The chemical problem at this site was to cover a largely nonpolar helical surface, rich in leucine and alanine, while accommodating the histidines and glutamine set among those residues. The target was a STAS domain-containing protein from unclassified Candidatus Rokubacteria, possibly one domain of a longer chain, and the binder was an 84-residue miniprotein. All structures and binding effects described here were computed, and only experiments could confirm them.

Target sequence: MPWTLEPGRDAVRLTLSEQVDVVEAADLHRVLTELVHDRRGVAIDMSACAAIDCTTLQLLLAFRHARASGGASTTVTVAPGPVADTLRRLGLQALIGARA

Starting binder sequence: SMSLEEMIKEADELSEKFKKGEISEEEKIKLVSLLLRISEYAIKNGALSKEELRRYQANLAEVLSDLFFKGGVPFFDPKEFEES

The starting binder laid its third helix across the target, with further contacts from its second helix, a loop and its fourth helix. Each step made replacements in the binder and was compared with the baseline, the best design up to that point.

The first step was F68E+F69Y. Binder F68 had rested against target H29, Q58, L59 and A62, with a backbone hydrogen bond to H29, while binder F69 had filled a pocket of target H29, L32, T33, V36, A62, F63 and A66. The variant underperformed in silico. It had no reliable pose, and putting a charge and a hydroxyl into mostly nonpolar surroundings may have been costly, though their effects could not be separated.

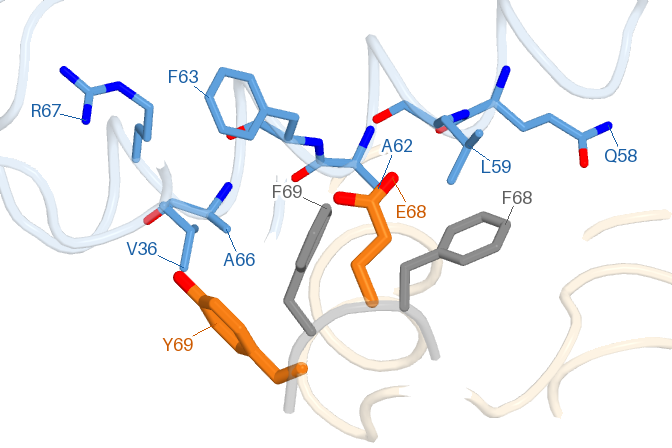
F68E+F69Y near target V36, L59, A62 and F63, with old side chains in gray, new ones in orange and target residues in blue. These views use one predicted model apiece and draw its polar contacts as dashes; the text counts only contacts that most of the models share.

Q57Y+F69Y combined the same pocket replacement with one at binder Q57, which had hydrogen-bonded to the backbone of target G91 and touched L92 and L95. This pair was predicted to bind worse, and its placement was uncertain. The pocket's apparent lack of room or a partner for a hydroxyl could explain both this step and the previous one, but F69Y was never tested alone.

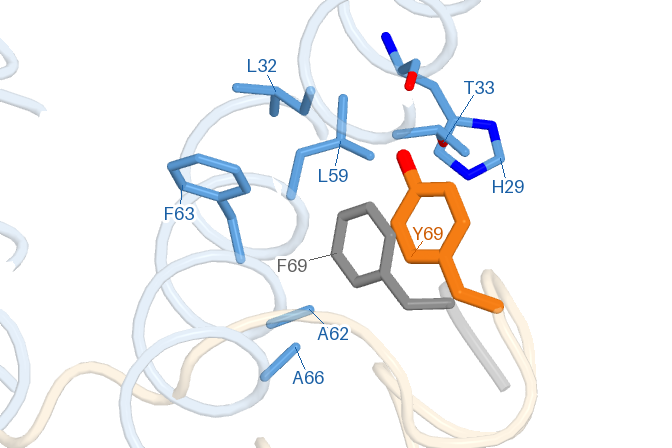
F69Y among target H29, L32, T33, A62 and F63.

Next came A58M+L64P in the third helix, where binder A58 had only grazed target L95 and binder L64 had lain against target Q58, L61 and A62. The combination was predicted to be harmful. No dependable complex emerged. Proline lacks the amide hydrogen that a helix needs, making it the likelier cause.

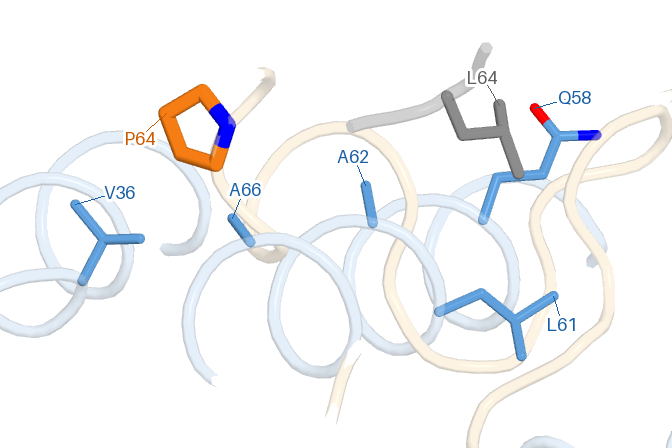
L64P beside target Q58, L61 and A62.

Q57M alone replaced the binder glutamine that had bonded to the backbone of target G91 and contacted L92 and L95. It was predicted to be harmless, with no clear gain, so the baseline stayed. Methionine retained only the contact with target L92, suggesting that the hydrogen bond was dispensable in this pose.

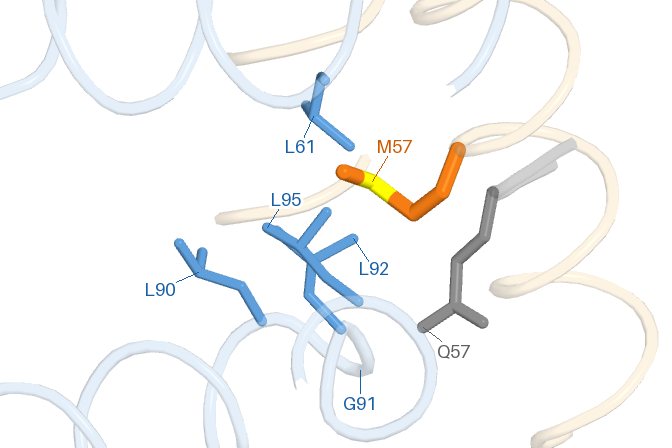
Q57M near target G91, L92 and L95.

F68L+F75P removed two binder rings, the helical one against target H29, Q58, L59 and A62 and the loop one against target A26. The result outperformed the baseline in silico by a wide margin and took its place. Binder L68 kept the backbone bond to H29 and the packing on Q58, L59 and A62. Binder P75 settled against target H29, T55, Q58 and L59, and its neighbor F76 gained a backbone hydrogen bond to target Q58. A smaller residue at 68 and a stiffer loop may together have let the loop lie closer.

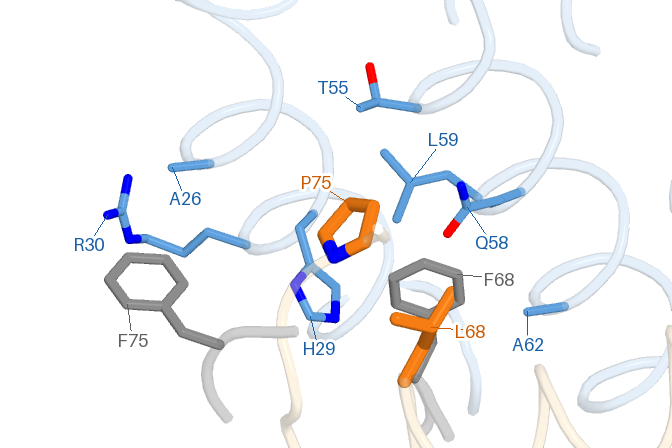
F68L+F75P with target A26, H29, T55, Q58, L59 and A62.

P78E changed a proline in the binder's fourth helix that now only brushed target C54. Predicted binding became much worse. Glutamate made the same marginal contact, so the contacts did not explain the loss. The proline may have helped shape this end of the binder.

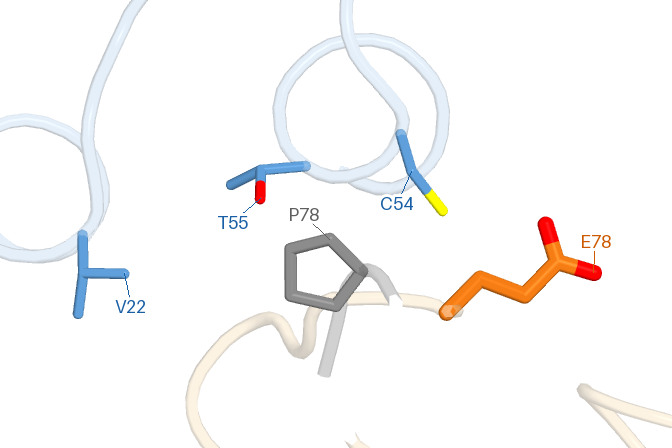
P78E near target V22, C54 and T55.

The following step was I43E+F69L+P78E. Binder I43, in the second helix, had leaned on target R89 and L90, F69 had occupied its pocket, and P78 had skimmed target C54. The variant underperformed badly in silico and yielded no trustworthy pose. Since P78E had been costly by itself, little could be inferred about the other two replacements.

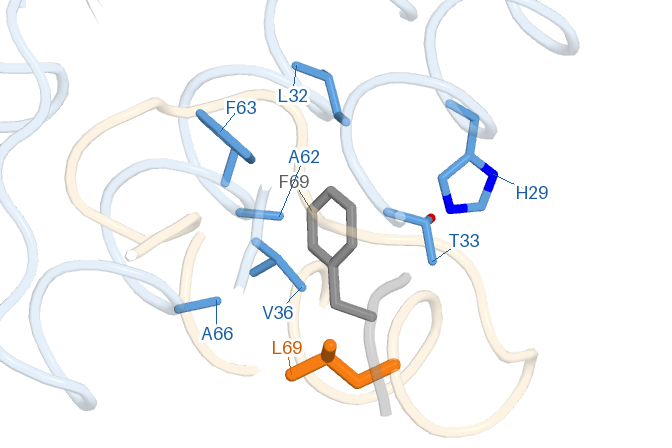
F69L among target H29, L32, T33, V36, A62 and F63.

P74R altered a binder loop residue in slight contact with target H29. This replacement was predicted to be harmful. Arginine reached H29 no better, and binder P75 lost its packing against that histidine, so P74 had probably helped position its neighbor.

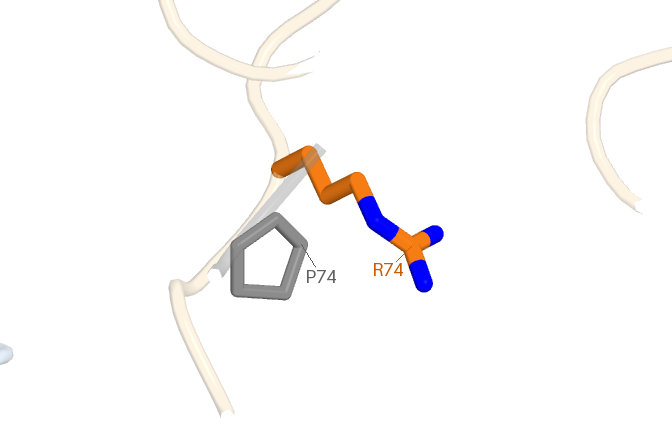
P74R in the binder loop, with no target residue near enough to be drawn.

F69W+F76I changed both the pocket residue and binder F76, which had touched target Q58 and bonded to it through the backbone. The pair was predicted to bind far worse, with no well-defined pose. Tryptophan may have been too large for the pocket, but the loop replacement could equally have been responsible.

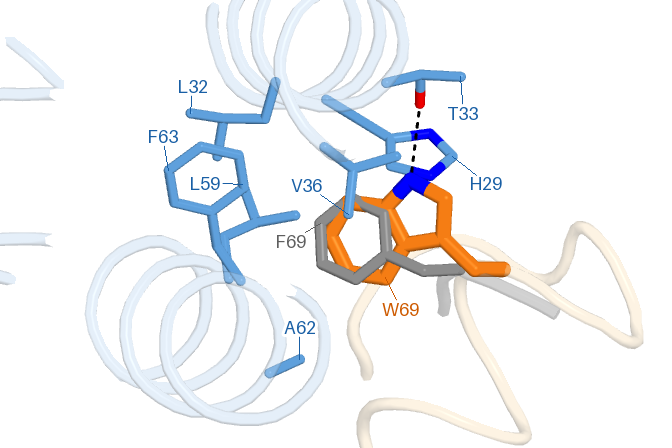
F69W with target H29, L32, T33, V36, L59, A62 and F63.

L64M exchanged the binder leucine lying on target Q58, L61 and A62 for another nonpolar residue. It underperformed sharply in silico, and the binder could no longer be placed with confidence. The contacts offered no explanation, although the result suggested that hydrophobicity alone was not enough here.

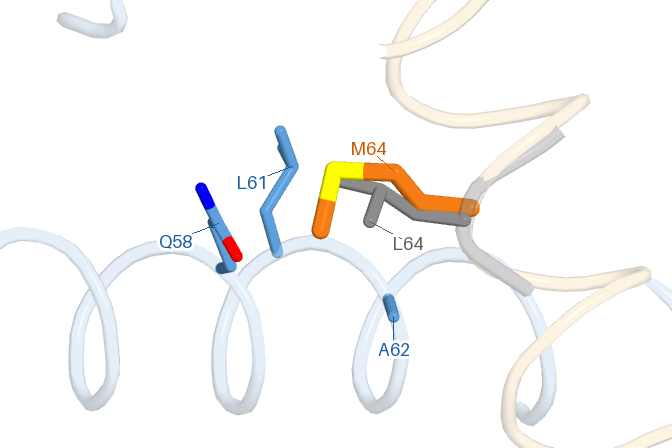
L64M beside target Q58, L61 and A62.

L36F+I43N acted on the second helix, where binder L36 had made no persistent target contact and I43 had touched target R89 and L90. The pair was predicted to be helpful and became the baseline. Binder F36 reached target L57, Q58 and L61, while N43 hydrogen-bonded to the backbone of target R88 and R89 and lay against L90 and G91. The ring seemed to add buried surface and the amide to satisfy exposed backbone groups, and either could have supplied the gain.

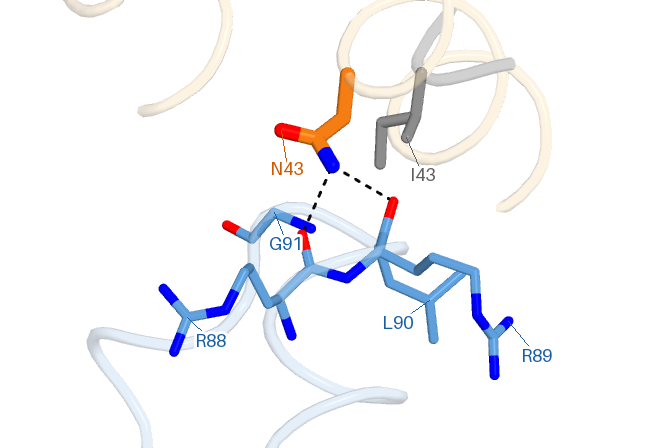
I43N next to target R88, R89, L90 and G91.

N43E+L68Y replaced that backbone-binding asparagine along with the binder leucine on target Q58, L59 and A62. In silico the variant was about level with the baseline, which was retained. Binder E43 lost the hydrogen bonds and touched only target G91, whereas Y68 kept the leucine's contacts, added packing on target H29 and hydrogen-bonded to Q58. Elsewhere, binder F36, Q57 and F69 gained contacts with target L92, L95 and A66 respectively, and binder L60 left target L61. Gains and losses may have cancelled.

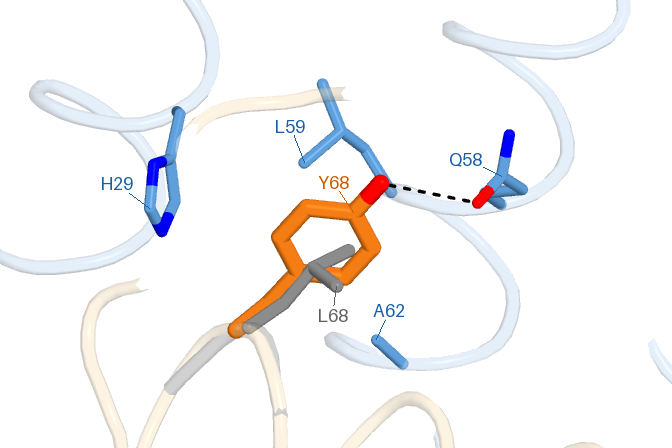
L68Y with target H29, Q58, L59 and A62.

F76I was then made alone, at the binder loop residue whose backbone bonded to target Q58. It was predicted to be very harmful and gave no credible pose. Isoleucine branches close to the backbone and may have disfavored the loop shape that this particular pose required.

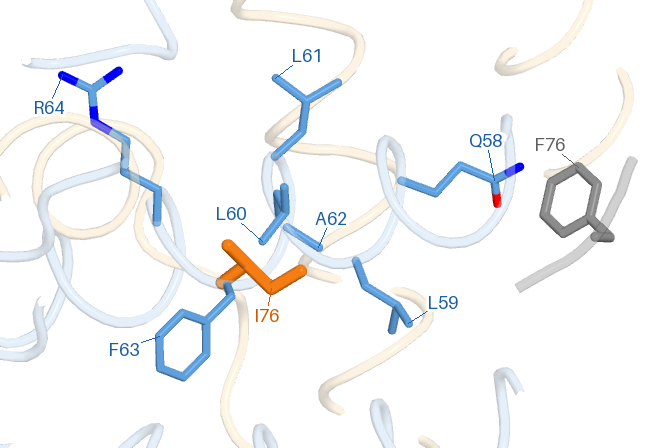
F76I with target residues Q58 through R64.

N43T+L64Y+F76I joined that loop replacement to two others. Binder N43 had bonded to the backbone of target R88 and R89, L64 had contacted target Q58, L61 and A62, and F76 had bonded to Q58. The trio outperformed the baseline in silico and was carried forward. The pose shifted, leaving binder T43 on target R89, Y64 on target Q58 and A62, and I76 just brushing target T55. Binder F36 moved from target L57 to C54, binder S39 and E40 lost contact with target L90, and target Q58 gained a hydrogen bond from binder Q57 and packing from L60. The new arrangement apparently no longer depended on the bond from position 76, which could explain why isoleucine was now tolerated. No single replacement could be credited.

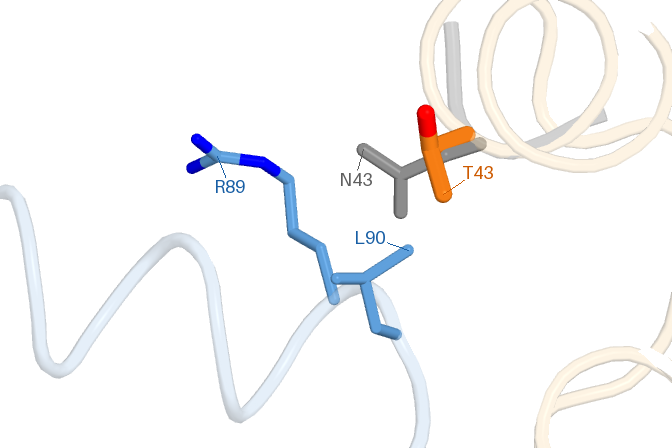
N43T near target R89 and L90.

D77S changed a binder loop aspartate with no lasting target contact. The variant was predicted to bind better and became the baseline. Serine only grazed target T55, but binder F81 gained packing on target Q58 as binder F36 lost it. The benefit was probably indirect, through removing a charge or letting the loop and fourth helix settle differently.

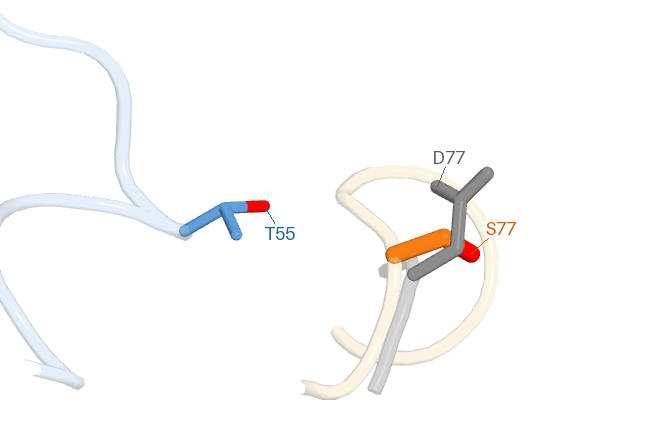
D77S near target T55.

L68D replaced the binder leucine that now lay on target H29 and L59, with its backbone bonded to H29. The variant underperformed severely in silico and had no reliable pose. Phenylalanine, leucine and tyrosine had all been accommodated here, whereas both variants with an acid lost ground, suggesting a penalty for burying negative charge against target L59.

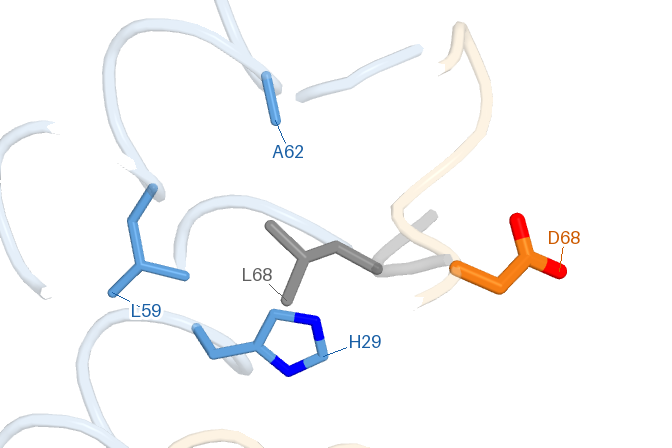
L68D with target H29, L59 and A62.

L53K+F69L+G72A involved binder L53, marginally touching target R89 and L90, F69 in its pocket, and loop residue G72, marginally touching target H29. Predicted binding was far worse, and the placement was unresolved. Leucine may have underfilled the pocket, although the added charge or the loss of a flexible glycine could also have mattered.

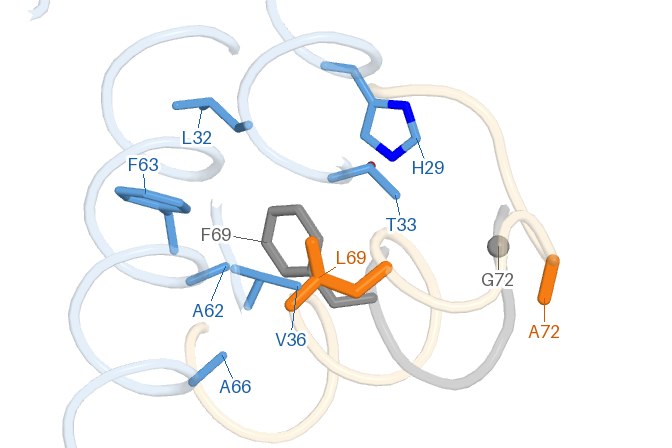
F69L+G72A near target H29, L32, T33, V36, F63 and A66.

S65A+D66Y changed adjacent binder residues in the third helix. S65 had sat against target A62, H65 and A66, while D66 had no stable target contact. The pair was predicted to be strongly harmful. Without a dependable pose, the loss of the serine hydroxyl could not be distinguished from the arrival of a bulky ring.

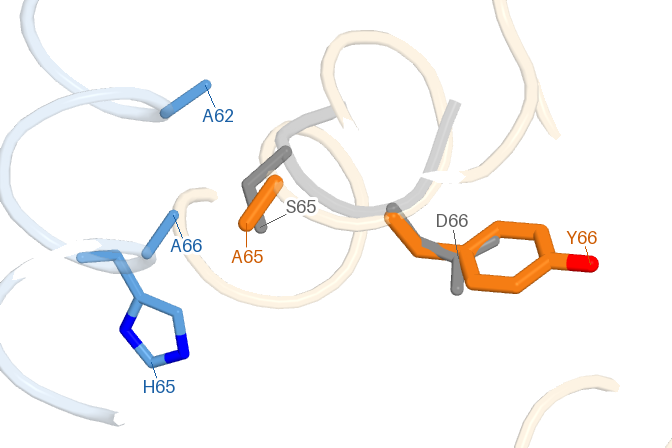
S65A+D66Y beside target A62, H65 and A66.

The best design overall was the baseline established by D77S, carrying L36F+I43T+L64Y+F68L+F75P+F76I+D77S. It was predicted to bind far better than the start, with a confidently modelled interface.

Final binder sequence: SMSLEEMIKEADELSEKFKKGEISEEEKIKLVSLLFRISEYATKNGALSKEELRRYQANLAEVYSDLLFKGGVPPISPKEFEES

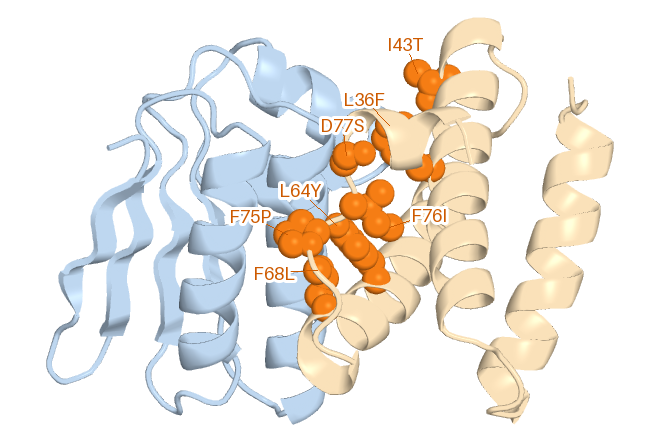
The final complex, with the target in pale blue, the binder in pale orange and side chains that differ from the start as orange spheres.

Taken together, the predictions favored a binder helix with phenylalanine at 69, filling the target pocket around L32, V36 and F63. Every variant that replaced it underperformed in silico, though always alongside other replacements. Position 68 needed an uncharged, largely nonpolar side chain against target H29 and L59, and the small S65 remained against target A62, H65 and A66. Target Q58 was a hub, met in the final pose by binder Q57, L60, Y64 and F81. On the second helix, the favored designs had an aromatic residue at 36 and a small, neutral polar one at 43, near target R89. In and after the loop, they had prolines at 74, 75 and 78 and serine at 77. The predictions argued against acids at 68 or 78, methionine or proline at 64, and isoleucine at 76 without the accompanying replacements at 43 and 64.